# Exploring a minibinder against a DUF5615 protein

The target is a DUF5615 domain-containing protein from Bryobacterales: MLTLLDENLPHSLRRLLKGHDVRTAAYQGWAGLTNGALLKAAEDAGFEVIVTADRGIRYQQNRRNSRVALIVLSDNDESVITSNADAILAAMRMAQPGAIVWVDLTE

The starting design is a helical minibinder of 76 residues: MTEKEKEIVRAARKAGFPDAGEELKKYLEAHPDAADPRGEFMQKAMNSPEFKRKMRKQFGKEYPLRMVEFQAIVNQ

This is the structural model for those sequences.
Amino acid sequence: MLTLLDENLPHSLRRLLKGHDVRTAAYQGWAGLTNGALLKAAEDAGFEVIVTADRGIRYQQNRRNSRVALIVLSDNDESVITSNADAILAAMRMAQPGAIVWVDLTE
Amino acid sequence: MTEKEKEIVRAARKAGFPDAGEELKKYLEAHPDAADPRGEFMQKAMNSPEFKRKMRKQFGKEYPLRMVEFQAIVNQ
């Protein structure tokens, strides 16, 4: 899936999400975009998934009736994310258009 | 359901999520105007420290993966 990483996530997550075309908001020139603007930009560019630690983005996805799926992580710490790549990959596999999947990474 | 999925559902019931399908149906009926009723329902479960603690106790380091799989079961 064509997948966007929110700017607050570690870029190393790109390497961990094998089998997906993973791009960062910074690489797209979208650093600093807020939830609504980021979602619109991702939609217009044909992204299928956004991975983010900002739980508020789902309200923008719902209000816009967006088909972009959201993977919402409970933590943006690089070591925590790296240790749980399998859970994130599982979330991406189950994601349907417009779906929201929470990945609870708290210990 | 697979045996793994049955284990996940059984653990969720013990942790306070007794019938995900029936509870979701009740929530949908009570909130017909909700933009994302399934999402709100799952967020309530994810915001329950007691539920999460019991699930984490059951699954240990596999907890994040098992909770993702639980969401897949509920969303089917």

The target site includes a strand, I100 to V103, which carries the aromatic W102 and leads into a loop bearing D104, L105 and T106. Nearby helices contribute R55, R58 and Y59, the polar N84 and D86, and the nonpolar A87, A90, A91 and M94. All structures and binding effects here, however believable, are computed rather than measured.

## D19K, A35K and V68L

What happens with D19K in binder helix 2, A35K in a loop and V68L in helix 5?

Result: Predicted binding is reduced. Positions 19 and 35 make no steady target contact before or after. V68 rests against target A90, A91 and V103, whereas leucine trades A90 for A87 and M94, and binder P64 loses target N84. Leucine may be too bulky here, but its effect is not isolated.

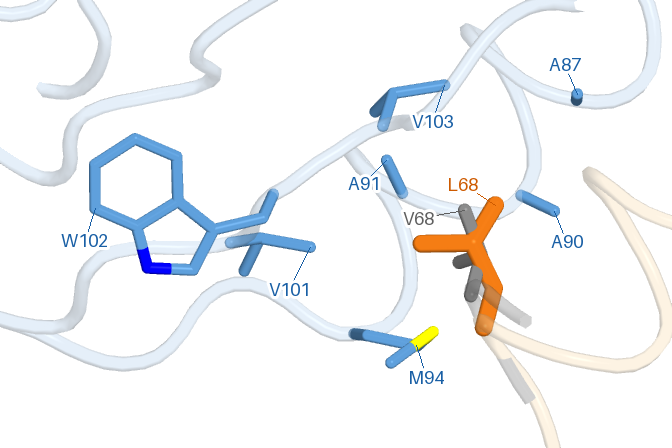
V68L near target A87, A90, A91, M94 and V103, with the old side chain gray, the new one orange and target residues blue. These views use one predicted model apiece and draw its polar contacts as dashes; the discussion ignores those that don't recur across predictions.

## A35T, K52L and L65N

How does A35T fare alongside K52L in helix 4 and L65N in helix 5?

Result: The trio is predicted to diminish binding. L52 still touches target D104 but cannot form lysine's salt bridge, and the polar N65 gives up leucine's contact with target A87. T35 has no steady partner. The binder shifts, gaining contacts at target Y59 and W102 but losing others at N84, M94 and V103.

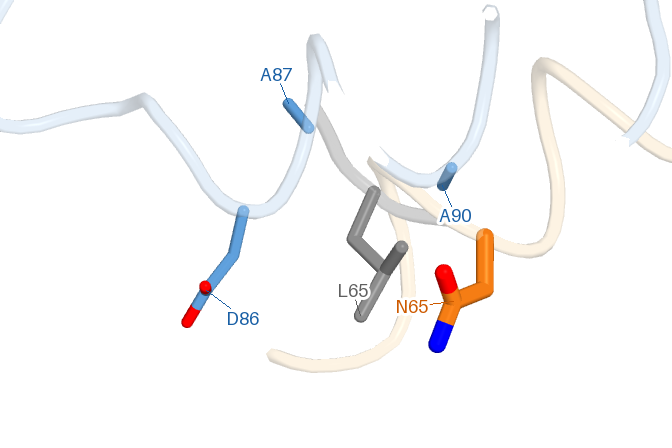
L65N beside target D86, A87 and A90.

## E40R

What does the charge reversal E40R do in helix 3?

Result: Predicted binding is essentially unchanged. The salt bridge to target R58 disappears with nothing in its place, suggesting that this particular pairing contributes little.

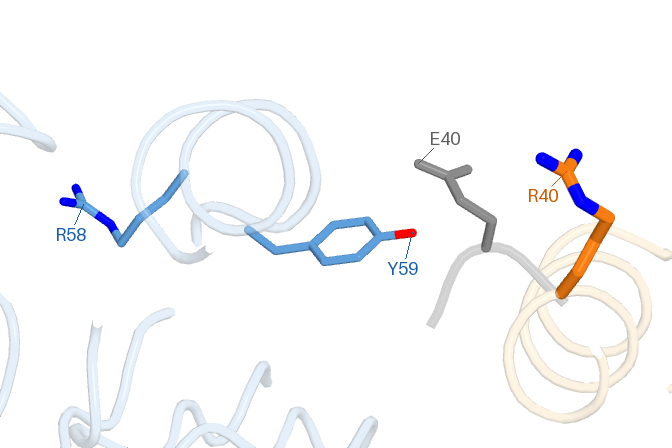
E40R with target R58 and Y59.

## A35L

What comes of enlarging a loop residue with A35L?

Result: Predicted binding stays about the same. Neither side chain steadily touches the target, so the extra nonpolar surface probably goes unused.

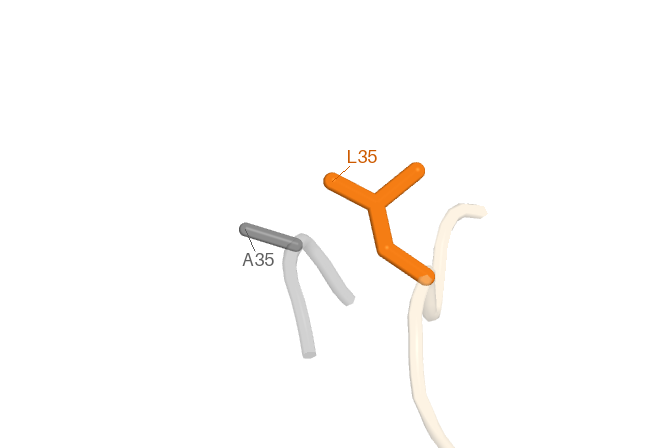
A35L, with the old binder laid onto the new pose and no target residue near enough to draw.

## N47Q

How does N47Q, a longer amide in helix 3, perform?

Result: Predicted binding is improved, and this variant becomes the current lead. N47 hydrogen-bonds to target R55, while Q47 only grazes target R55 and W102. These contacts do not explain the gain.

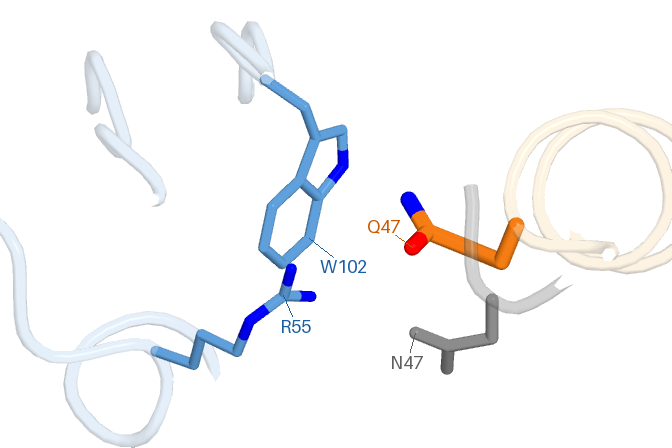
N47Q beside target R55 and W102.

## R56T, L65D and A72G

What follows from R56T in helix 4 with L65D and A72G in helix 5?

Result: Predicted binding is greatly reduced, and the binder cannot be reliably placed. In the current lead, R56 forms a salt bridge with target D104, L65 lies against target D86 and A87, and A72 meets target M94. Removing the positive charge and putting an acid beside D86 are both plausible causes.

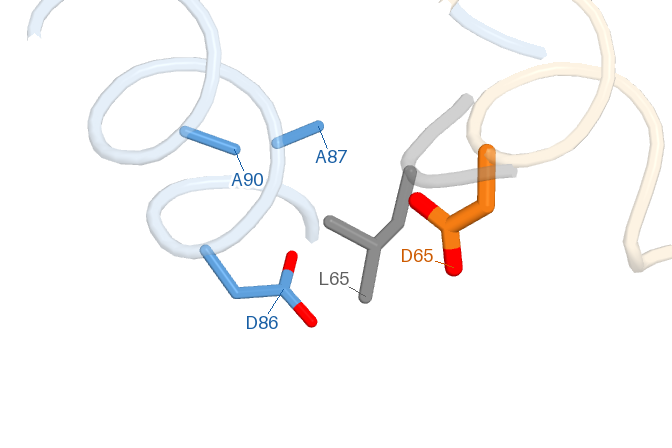
L65D laid onto the earlier design's pose, near target D86, A87 and A90.

## Q71N

What is the effect of Q71N, a shorter amide in helix 5?

Result: This mutation is predicted to diminish binding. Q71 touches target M94 and W102 and hydrogen-bonds to the W102 backbone, while N71 keeps only M94. Asparagine apparently cannot reach the strand.

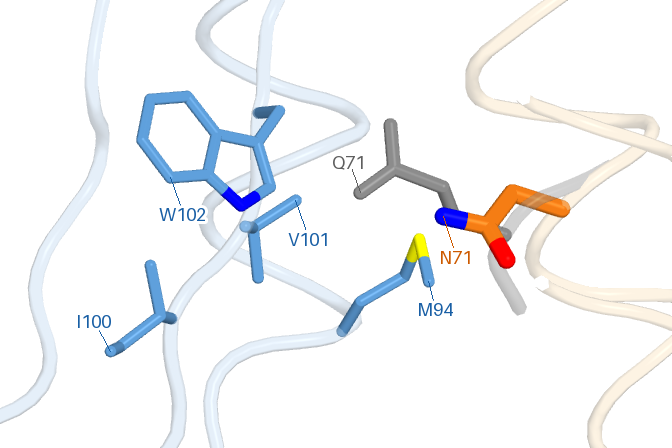
Q71N with target M94, I100, V101 and W102.

## Q43L

What happens when Q43L makes a helix 3 position nonpolar?

Result: Q43L is predicted to boost binding and joins N47Q in the current lead. Leucine gives up a hydrogen bond to target W102 but nestles against both W102 and Y59, whose aromatic rings plausibly suit it. Binder M46 and E69 gain contacts with target W102 and M94, respectively, while contacts with target N84, D86 and L105 lapse.

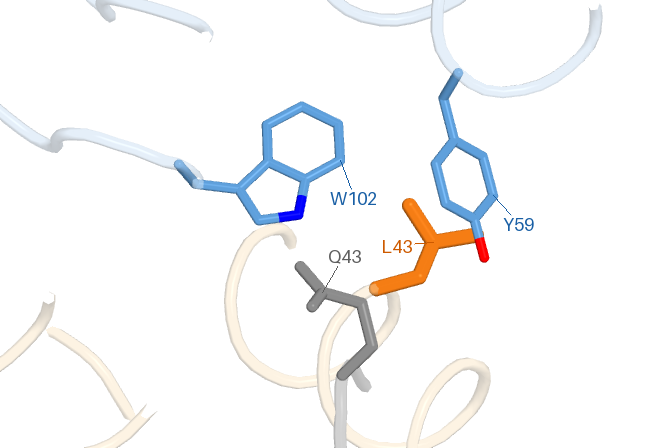
Q43L beside target Y59 and W102.

## P64T

How does the design respond to P64T in helix 5?

Result: Predicted binding is sharply reduced. Proline only brushes target N84, A87, D104 and L105. Threonine sits more firmly against them and hydrogen-bonds to N84 and the D104 backbone. Binder M46 does lose target W102, but the contacts leave so large a drop unexplained.

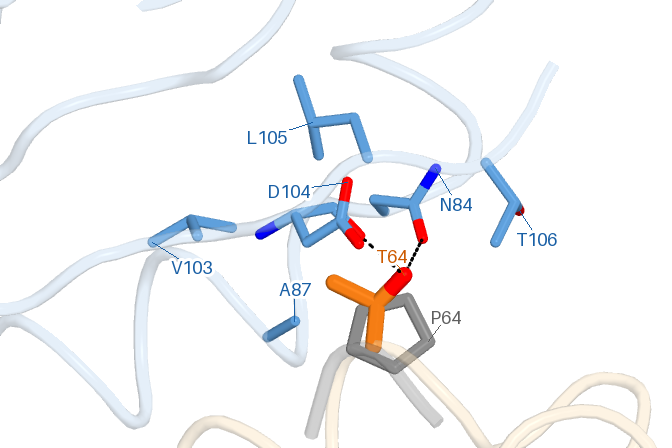
P64T among target N84, A87, D104 and L105.

## K52Q, R56Y and Q71Y

What do K52Q and R56Y in helix 4 do together with Q71Y?

Result: They are predicted to diminish binding severely, and no dependable model of the complex emerges. The variant removes both positive charges paired with target D104 and the amide that bonds to the target W102 backbone. Any of these losses could contribute.

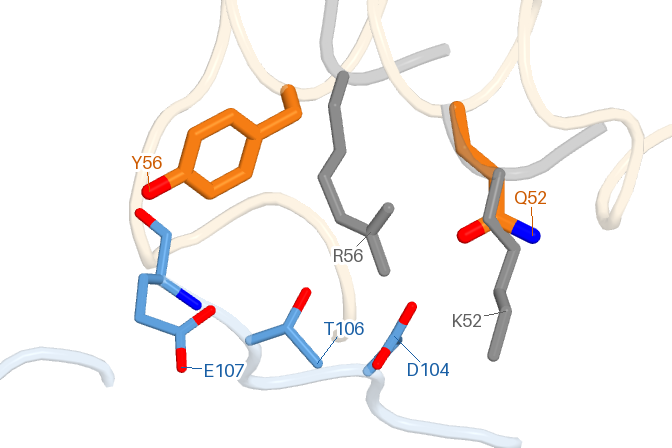
R56Y and K52Q laid onto the earlier design's pose, near target D104, T106 and E107.

## Y63W, E69Q and A72M

How does helix 5 respond to Y63W, E69Q and A72M?

Result: Predicted binding is much reduced. W63 touches target D104 and T106 but lacks tyrosine's hydrogen bond to D104, and binder R56 loses its salt bridge there too. Q69 eases away from target M94, while M72 keeps M94 and adds target V101. Disrupted polar pairing around D104 is one likely cause.

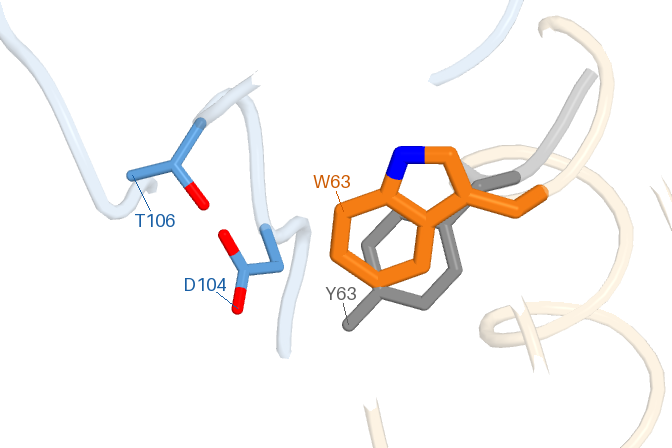
Y63W beside target D104 and T106.

## Q71N with L43 present

What does Q71N do now that the current lead carries L43?

Result: Predicted binding is strongly reduced. Q71 lies along target V101 and W102, bonding to the latter's backbone, whereas the variant has no trustworthy placement. Side-chain length again seems to matter.

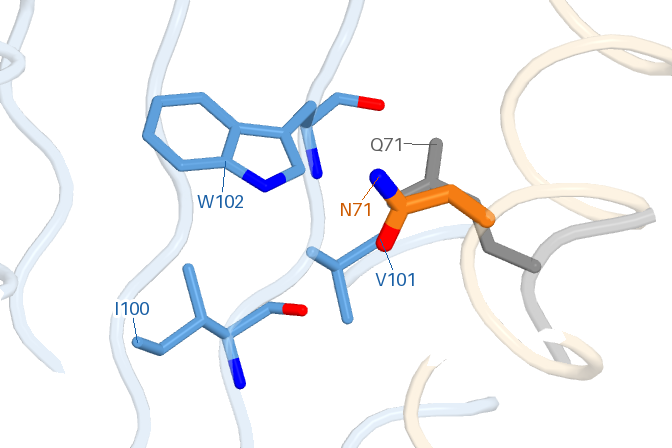
Q71N with target I100, V101 and W102.

## E62A

What if E62A removes a charge from helix 5?

Result: Predicted binding is practically unchanged. Neither residue has a lasting target contact, which probably explains the tolerance.

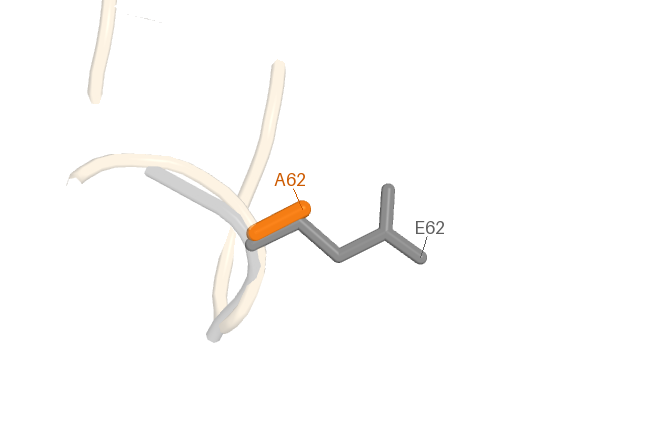
E62A, with no target residue near enough to draw.

## Q71H

What happens when Q71H replaces the amide with a ring?

Result: Histidine is predicted to diminish binding greatly. It touches target M94 and V101 but loses W102, backbone hydrogen bond included. Binder M46 also loses W102, though P64 regains target N84. The ring probably cannot position its polar atoms as the flexible glutamine does.

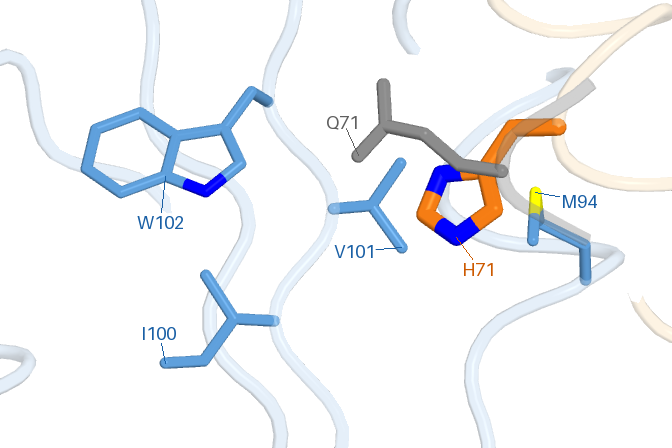
Q71H with target M94, I100, V101 and W102.

## R56F, Q71E and A72F

How do R56F, Q71E and A72F fare together?

Result: Predicted binding is heavily reduced. F56 meets target E107, abandoning arginine's salt bridge to target D104 and hydrogen bond to T106. E71 retains the bond to the target W102 backbone, and F72 stays on target M94, which binder E69 loses. The missing salt bridge may matter, but so may the added charge or bulk.

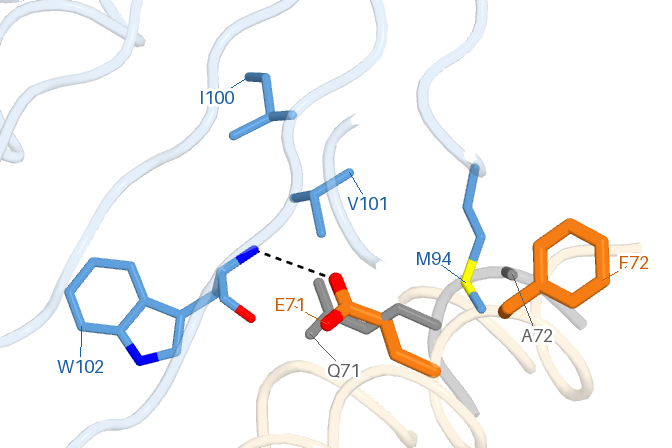
Q71E and A72F near target M94, V101 and W102.

## D19E, L43E and P64T

What comes of combining D19E, L43E and P64T?

Result: Predicted binding is improved, and all three enter the current lead. E43 leaves target Y59, keeps W102 and forms a salt bridge with R58. T64 settles against target A87 and L105 and hydrogen-bonds to the D104 backbone, this time without bonding to N84. Binder Y63 adds target T106, while position 19 still has no steady contact.

Since P64T alone sharply reduces predicted binding, its effect may depend on its companions. The new salt bridge could be responsible, but no variant isolates it.

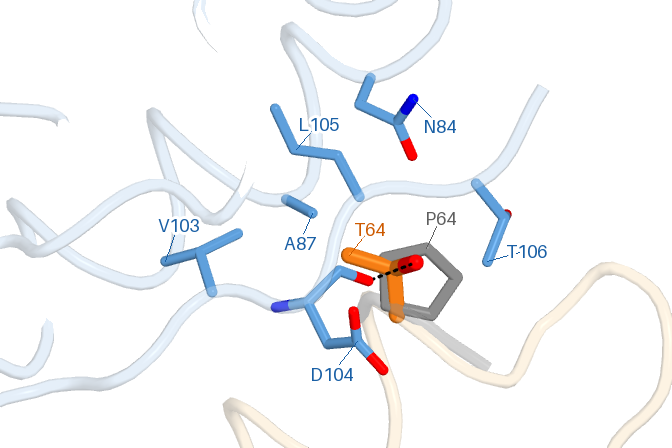
P64T with target N84, A87, D104 and L105.

## A30D

What does adding a charge to helix 2 with A30D do?

Result: It leaves predicted binding about the same. Neither residue engages the target steadily, so the charge probably faces solvent.

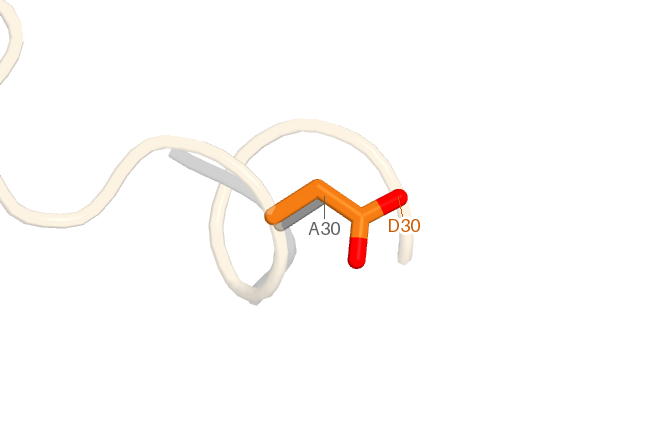
A30D, with no target residue near enough to draw.

## K52Y

How does K52Y, an aromatic swap in helix 4, perform?

Result: Predicted binding is reduced. Tyrosine touches and hydrogen-bonds to target T106, and binder M46 reaches target D104, but the salt bridges from both K52 and R56 to D104 vanish. The new contacts apparently do not replace that charge pairing.

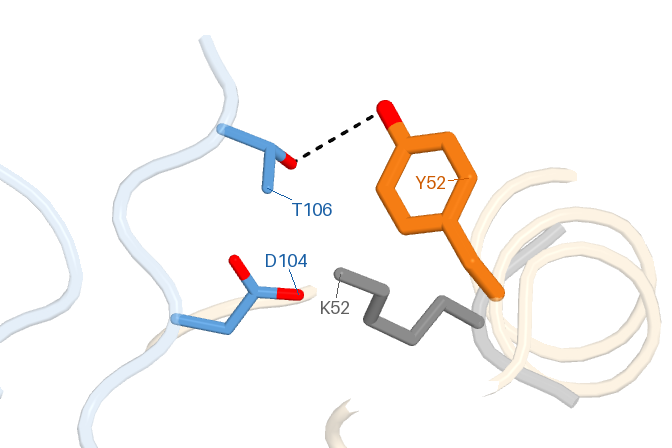
K52Y beside target D104 and T106.

## A72G

What does A72G do on its own?

Result: Predicted binding is roughly unchanged, and the current lead keeps alanine. Without the methyl group, contact with target M94 becomes faint, and binder E43 lies less closely against target R58. This tolerance suggests that R56T or L65D drives the earlier loss involving A72G, although the backgrounds differ.

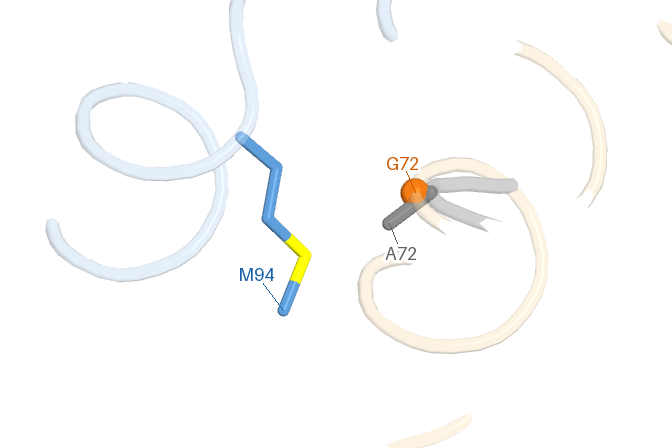
A72G beside target M94.

## The final design and what the target wants

The best design overall carries D19E, Q43E, N47Q and P64T relative to the start: MTEKEKEIVRAARKAGFPEAGEELKKYLEAHPDAADPRGEFMEKAMQSPEFKRKMRKQFGKEYTLRMVEFQAIVNQ

Its predicted binding is greatly improved over the starting design, and its interface is modelled with confidence.

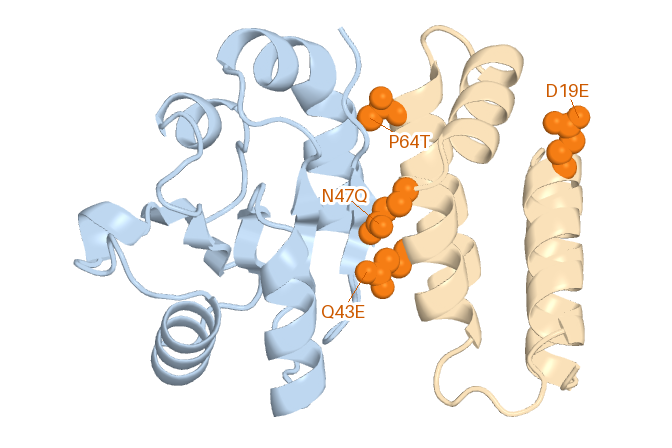
The final complex, with the target pale blue, the binder pale orange and the side chains that differ from the start as orange spheres.

The predictions favor surrounding target D104 with positive charges at binder positions 52 and 56 and a hydrogen-bonding tyrosine at 63. They also favor glutamine at 71, which reaches the target W102 backbone. Nonpolar L65 and V68 cover the target patch formed by A87, A90, A91, V101 and V103, while binder E69 and A72 meet target M94, though the alanine methyl appears dispensable.

In helix 3, the predictions favor glutamine at 47 and a residue at 43 that joins M46 against target W102 while reaching a neighbor: leucine toward target Y59, or glutamate toward target R58. Threonine at 64 is favored only alongside E19 and E43.

The predictions argue against removing the positive charges near target D104 or placing asparagine or histidine at 71. Polar residues at 65 and larger ones at 63, 68 or 72 also look unfavorable, though that evidence comes only from combined mutations.